Client: The target is a thioredoxin domain-containing protein from Neoptera.

Target sequence: MLRTGFRVVYRAVGTRGYTSAAPEKTVASSSFKVQDSKDFTDRVKNAKVPVIVDFFATWCNPCRLLTPRIEQVVAEKQGKILLAKVDIDENTDLALDYEVGSVPVLMVMKDGKVLEKIIGLQDTDKLRKFVSKHADS

Starting nanobody, numbered sequentially: QLQLVESGGGLVQAGGSLRLSCTASGSADGMGWFRQGPGKEREFVAYIYVSDGDTYYADSVKGRFTISRDNAKNTLYLQMNSLKSEDTAVYYCAAYKFYPDYVMFVWGKGTRVTVSS

Co-folded model of the target and the binder:
């Protein structure tokens, strides 16, 4: 686990980090973890539907709280919008390209362009409004 | 704006030592080192939590590398001993500030370490 030091940061602030060695868990049809810049191009920039991009880190406590909320909200849209999860430590080039200097950040991408972004932990009501705006409803 | 400047990289013989430095322009809640070897993905090396000084290391460097910080100089160090060719990489300093709803972070530009056999 190359992220062990960052999990300890979670514990030092009184929260449990992501479990060590846990495989990426995605909601089957609605979300996925980005593997690298090519994967991002193929599955996000070239996607046929809008994609919410969740920039996160394993050591980020508010990220741990946000990701399940956005996963649920996106799954409610039944494929009209997708969720791409980007670990900034595994994809530093993507974080730099999109000028990500904090986590979590949610970006809406469509046709290879960023339409909107929000920074930081959000409650589920805010996330539903954010997602519905872009899911062709 | 928090800025990080790394230094101390260079060419060193296998079995040798180097000390890397990273000077921060402002306060941080945590600091660490990452590295990226030729043709490899960036990987975690070491981290220090500023408030209590707790340290953490990747398995590949435990016992050989020591992370430390000089509070007066606002400078992070990585003492690298018993260097191996696989330690050849660009080493990046990172700094983090924690807020309730988000974490701000910055990476340095990196300093190159080459370990020759």
């Amino acid at each position: 686990m190359l992220r062990t030091g960052f999990r300890v940061v979670y514990r030092a602030v009184g929260t449990r980090g992501y479990t060590s060695a846990a495989p990426e868990k995605t909601v089957a049809s609605s979300s996925f973890k980005v593997q690298d810049s090519k994967d991002f191009t193929d599955r996000v920039k070239n996607a046929k539907v809008p994609v919410i991009v969740d920039f996160f880190a394993t050591w980020c406590n508010p990220c741990r709280l946000l990701t399940p909320r956005i996963e649920q909200v996106v799954a409610e849209k039944q494929g009209k919008i997708l969720l791409a999860k980007v670990d900034i430590d595994e994809n530093t080039d993507l974080a730099l390209d999109y000028e990500v200097g904090s986590v979590p950040v949610l970006m809406v991408m469509k046709d290879g362009k960023v339409l909107e972004k929000i920074i930081g932990l959000q409650d589920t009501d805010k996330l539903r409004k954010f997602v519905s705006k872009h899911a062709d409803s | 704006q928090l800025q990080l400047v790394e230094s101390g990289g260079g060419l060193v013989q296998a079995g040798g030592s180097l000390r890397l430095s990273c000077t921060a322009s402002g306060s941080a809640d945590g600091m660490g080192w990452f590295r990226q070897g030729p043709g490899k993905e960036r990987e975690f090396v070491a981290y220090i939590y500023v408030s209590d000084g707790d340290t953490y290391y990747a398995d590949s460097v435990k016992g050989r590398f020591t992370i430390s910080r000089d509070n007066a100089k606002n400078t992070l160090y990585l003492q690298m001993n018993s260097l191996k060719s696989e330690d050849t990489a660009v080493y990046y300093c990172a700094a983090y500030k924690f807020y309730p709803d988000y974490v701000m972070f910055v990476w340095g530009k990196g300093t190159r370490v080459t370990v020759s056999s």

Consultant: All structures and changes in binding here are predictions, not measurements.

Client: What do the binder swaps Y49L and Y96V do?

Consultant: They make a poorer predicted binder. Binder Tyr96 rests against target Phe6 and Trp59, whereas the smaller valine keeps only Phe6, and the pose shifts. Position 49 has no stable contact either way, so losing Tyr96 is the likelier cause.

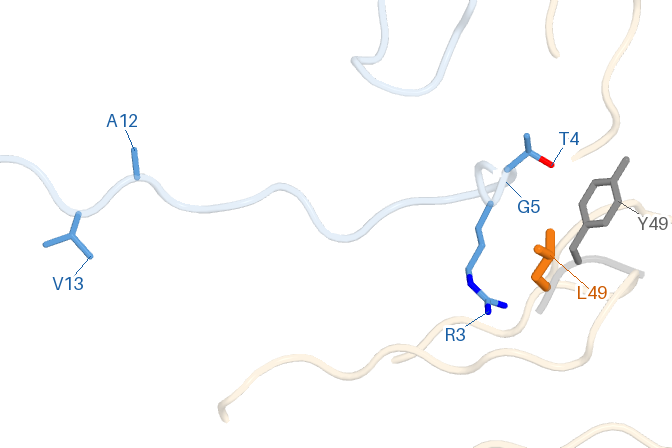
Y49L near target Arg3, Thr4 and Gly5, with the old side chain gray, the new one orange and target residues blue. Each close-up shows one of several predicted models, with close polar atoms joined by dashes; the discussion ignores those that don't recur across predictions.

Client: What about Y102K with F105L?

Consultant: That mutant is a far poorer predicted binder than the start. Binder Lys102 only grazes the target, as tyrosine did, and Leu105 trades target Val100 for Trp59. The pose moves, and binder Asp101 stops packing against target Leu121. Either swap could be responsible.

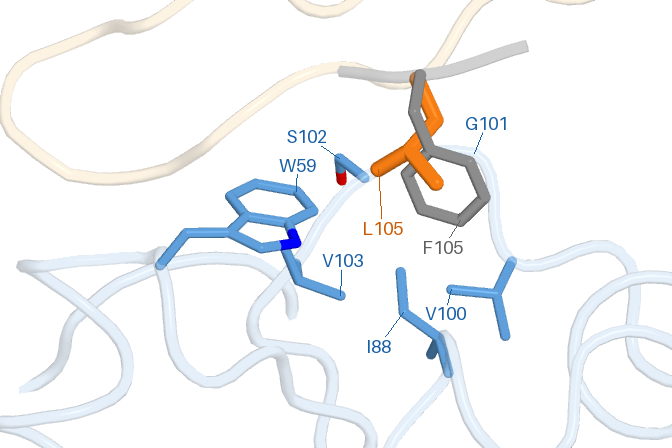
F105L beside target Trp59, Ile88 and Val100 to Val103.

Client: And G30L with M104E?

Consultant: This is a better predicted binder and becomes the running best. Binder Leu30 reaches target Trp59, which glycine did not, and binder Phe98 joins it as the pose adjusts. Position 104 stays peripheral. Covering the tryptophan's broad ring with nonpolar groups may help, though neither swap is isolated.

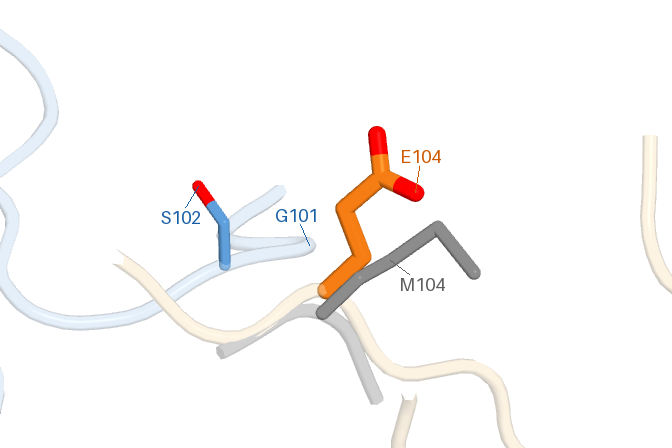
M104E beside target Gly101 and Ser102.

Client: How do D101S and F105S fare on top of that?

Consultant: Predicted binding is about the same, so neither is kept. Both serines give up packing but retain the backbone hydrogen bonds, binder 101 to target Leu121 and binder 105 to target Gly101. Ser105 adds another hydrogen bond to that glycine, perhaps offsetting the missing ring.

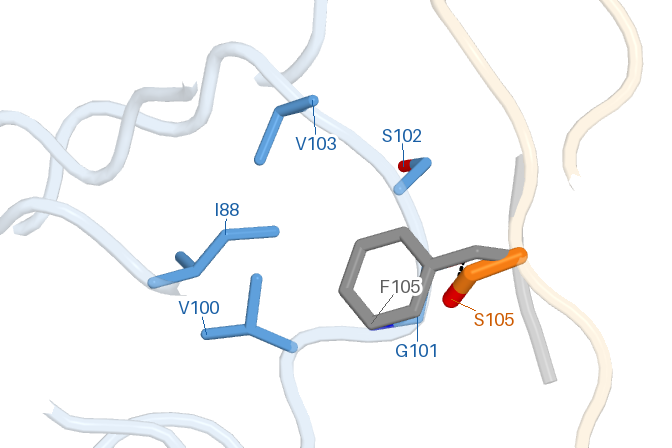
F105S beside target Ile88 and Val100 to Val103.

Client: What happens with L30Y and Y96M?

Consultant: The result is a poorer predicted binder. Binder position 30 leaves target Trp59, while Met96 keeps it and adds target Phe6 and Val9. The nanobody shifts toward those N-terminal residues and loses packing against target Asp89 and Thr92, apparently a bad trade.

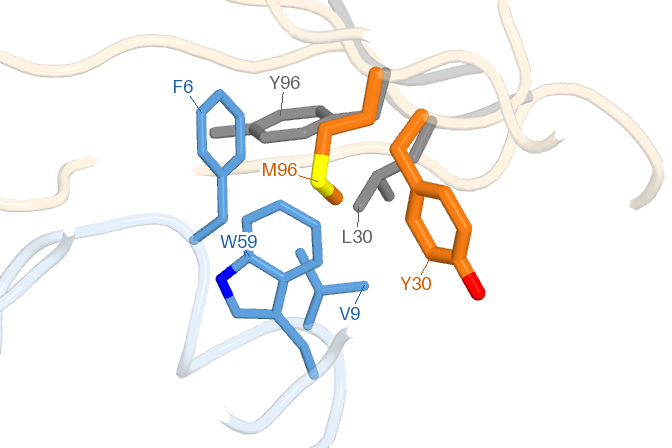
Y96M and L30Y near target Phe6, Val9 and Trp59, with the old binder laid onto the new pose.

Client: And Y96L with V103I?

Consultant: It too is a poorer predicted binder than the running best. Both new side chains touch target Trp59, with Leu96 adding target Phe6 and Ile103 adding target Cys60. But the pose changes, taking binder Leu30 off Trp59 and binder Phe34 off target Asp89, which may outweigh those gains.

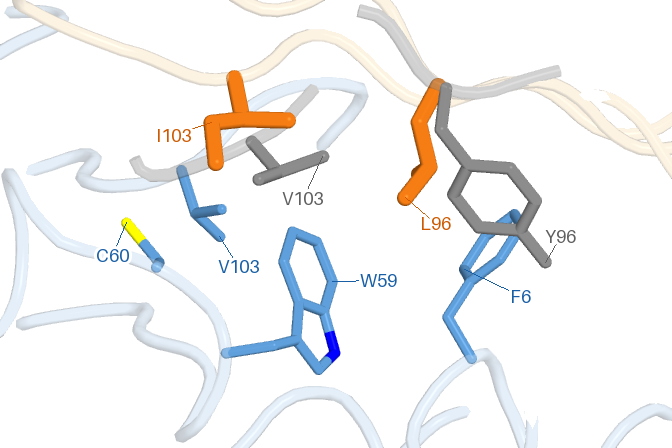
V103I and Y96L near target Phe6, Trp59 and Cys60, with the old binder laid onto the new pose.

Client: What about Y47E with Y102W?

Consultant: It is a comparable predicted binder, and the running best stays. Binder Glu47 loses tyrosine's hydrogen bonds to target Trp59 and Asp89 in a shifted pose. Binder Trp102 settles against target Ile119, so a gain may be masking a loss.

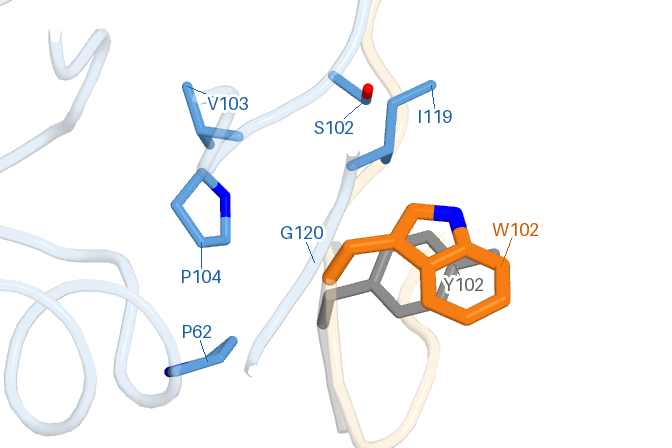
Y102W near target Pro62, Ile119 and Gly120, with the old binder laid onto the new pose.

Client: How about E104R and F105I?

Consultant: They yield a better predicted binder, and both carry forward. Binder Arg104 only brushes target Gly101 and Ser102, as glutamate did. Binder Ile105 keeps the backbone bond to Gly101 but gives up target Ile88 and Val100. Elsewhere, binder Tyr47 gains packing against target Asp89, and binder Glu41 moves away from the like-charged target Asp93. The contacts don't single out a cause.

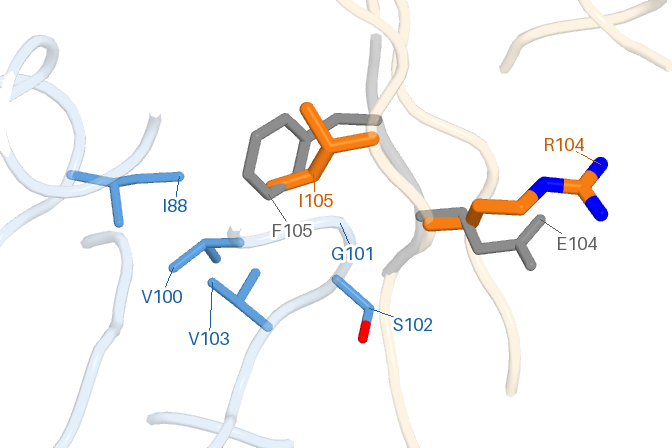
F105I and E104R beside target Ile88 and Val100 to Val103.

Client: What comes of L30M with I105F?

Consultant: Little changes in predicted binding, so the running best stands. Binder Met30 lies against target Trp59 just as leucine does. Binder Phe105 regains target Ile88 and Val100, with no evident net benefit.

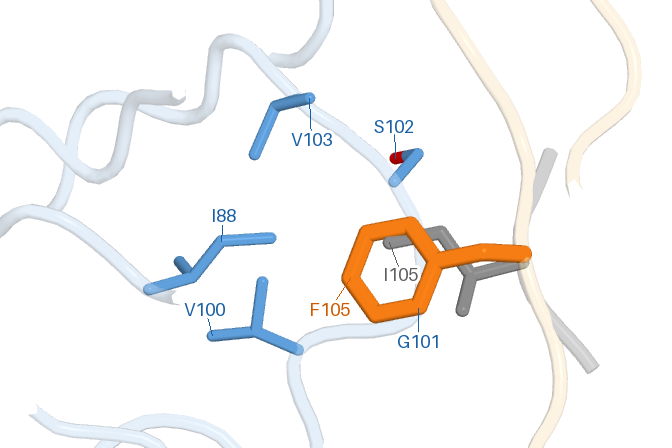
I105F near target Ile88 and Val100 to Val103, with the old binder laid onto the new pose.

Client: And Y56W with Y102I?

Consultant: That mutant is a better predicted binder and the new running best. Binder Tyr102 only skimmed the surface, whereas Ile102 nestles against target Ser102, Ile119 and Gly120. Position 56 makes no lasting contact before or after, so the branched isoleucine's fit is a plausible, unproven explanation.

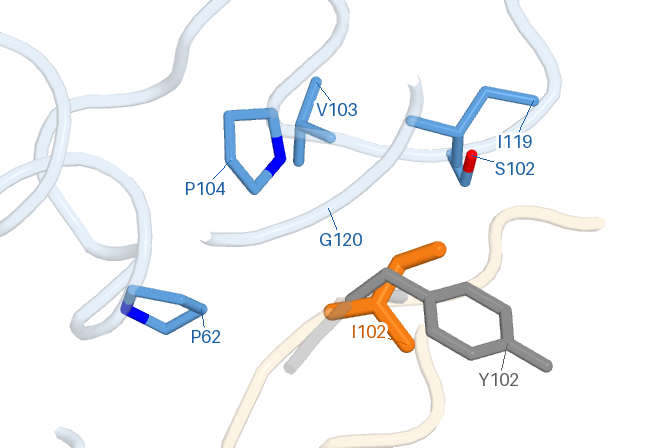
Y102I beside target Ser102, Ile119 and Gly120.

Client: What if I102Y and I105F come together?

Consultant: They give a far poorer predicted binder. Binder position 102 loses its close fit, while Phe105 reaches more target residues than isoleucine. Binder Phe34 also loses target Thr92, and binder Arg42 its hydrogen bond to target Asp93. Extra contact at one position can accompany losses elsewhere.

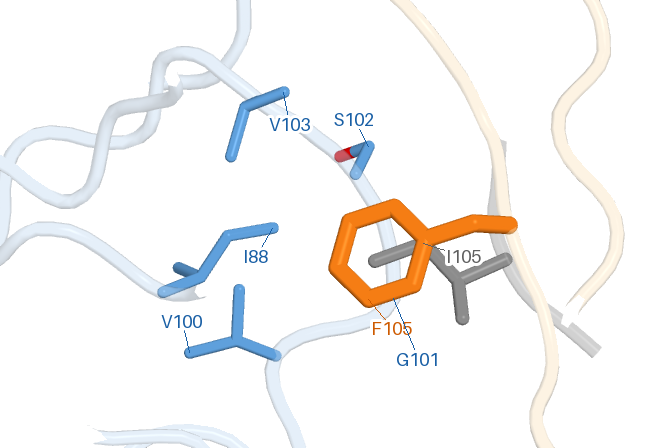
I105F beside target Ile88 and Val100 to Val103.

Client: How do S51T and R104L do?

Consultant: This mutant is neither a better nor a poorer predicted binder, and is set aside. Binder position 51 has no regular partner, and 104 remains at the fringe of target Gly101 and Ser102. Arginine's charge therefore seems dispensable.

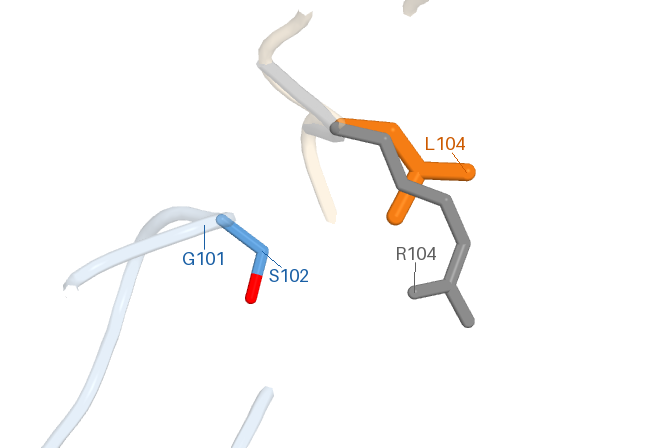
R104L beside target Gly101 and Ser102.

Client: And L30F with V103E?

Consultant: It is a far poorer predicted binder. No reliable pose emerges, so the new contacts are unknown. In the running best, binder Leu30 touches target Trp59, and binder Val103 sits against target Trp59, Cys60 and Val103. Burying a charge in that nonpolar patch is probably costly, though the bulkier Phe30 may contribute.

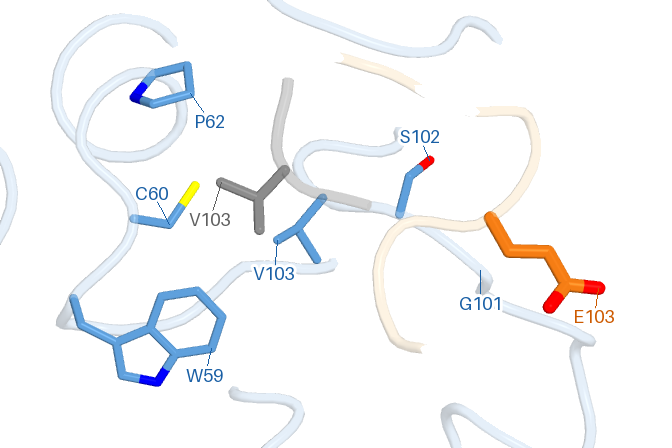
V103E near target Trp59, Cys60 and Val103, with the mutant laid onto the earlier design's pose.

Client: What about Y49F with I102Y?

Consultant: Predicted binding holds roughly level, and neither swap is adopted. Either ring at binder 49 only grazes target Trp59, and Tyr102 again loses isoleucine's packing. Tyrosine can thus be tolerated there, so it is unlikely to explain by itself the large drop seen alongside I105F.

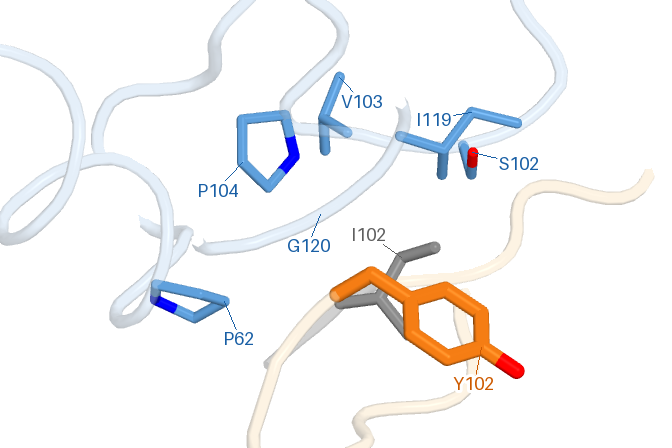
I102Y beside target Ser102, Ile119 and Gly120.

Client: What do Y47E and F98L do?

Consultant: A far poorer predicted binder results. Binder Leu98 still touches target Trp59. Glu47, however, loses tyrosine's packing and hydrogen bonds with target Trp59 and Asp89, and puts a negative charge beside that aspartate. The earlier Y47E mutant had a shifted pose without this repulsion, which may explain why it held level, but F98L could share the blame.

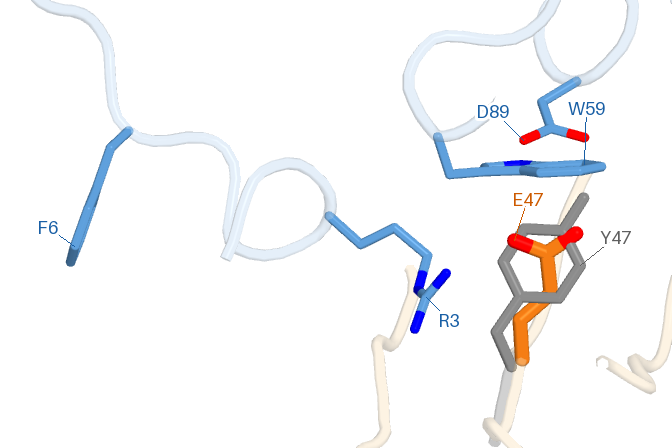
Y47E near target Trp59 and Asp89.

Client: And D54K with I102L?

Consultant: They make a similar predicted binder, leaving the running best in place. Binder Asp54's salt bridge to target Arg7 disappears, and Leu102 sits more loosely than isoleucine by target Ile119 and Gly120. Neither interaction appears essential.

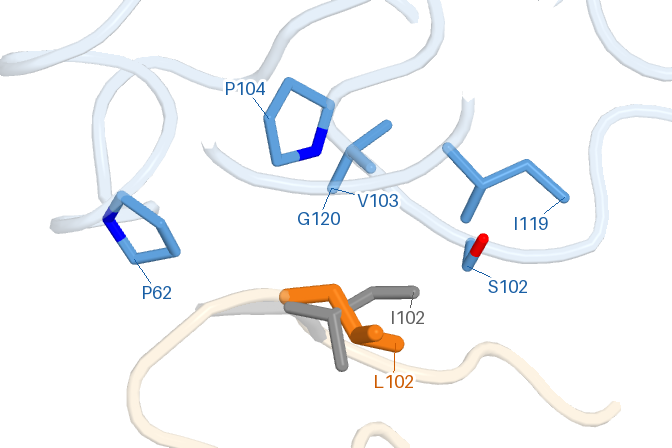
I102L beside target Ser102, Ile119 and Gly120.

Client: How about Y47H with I102V?

Consultant: Predicted binding is again about unchanged, and the swaps are not kept. Binder His47 loses target Asp89 but stays against Trp59 and hydrogen-bonds to target Tyr18, suggesting that another polar ring can serve. The shorter Val102 retains only target Gly120.

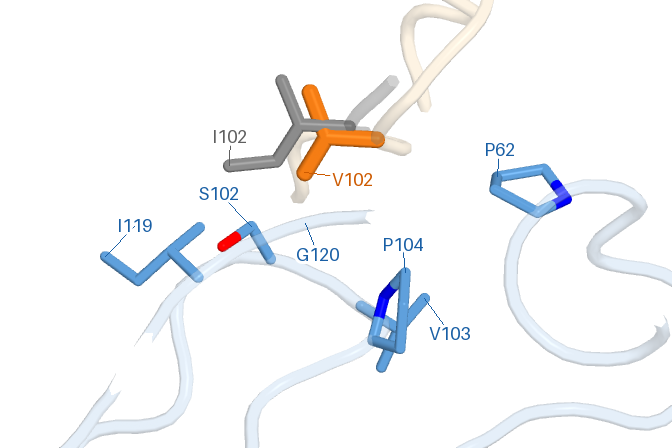
I102V beside target Ser102, Ile119 and Gly120.

Client: Which design is best overall?

Consultant: The one carrying G30L, Y56W, Y102I, M104R and F105I. It is a far better predicted binder than the start, with a confidently modelled interface.

Its sequence: QLQLVESGGGLVQAGGSLRLSCTASGSADLMGWFRQGPGKEREFVAYIYVSDGDTWYADSVKGRFTISRDNAKNTLYLQMNSLKSEDTAVYYCAAYKFYPDIVRIVWGKGTRVTVSS

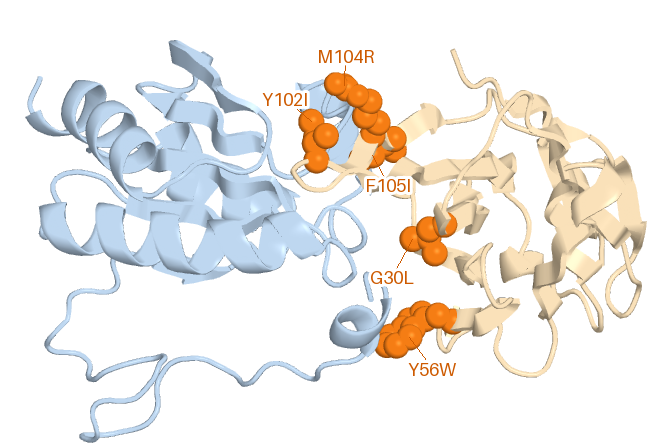
The final complex, with the target pale blue, the binder pale orange and side chains that differ from the start as orange spheres.

Client: So what does this target want from a binder?

Consultant: The predictions favor surrounding target Trp59 with nonpolar and aromatic side chains: leucine or methionine at binder 30, plus Tyr96, Phe98 and Val103. Binder 47 suits a ring that can hydrogen-bond, such as tyrosine or histidine.

They also favor backbone hydrogen bonds from binder 101, 103 and 105 to target Leu121, Val103 and Gly101, respectively. Isoleucine fits at binder 102 and 105, though both accept alternatives, and 104 seems permissive. Binder Phe34, Arg42 and Trp107 extend the interface around target Thr92.

The predictions argue against glutamate at binder 103, an acid at 47 facing target Asp89, and restoring the aromatic rings at 102 and 105 together. Lys102 paired with Leu105 is also disfavored, as is every mutant tried that replaces Tyr96. Because the swaps come in pairs, each single-position preference remains an inference.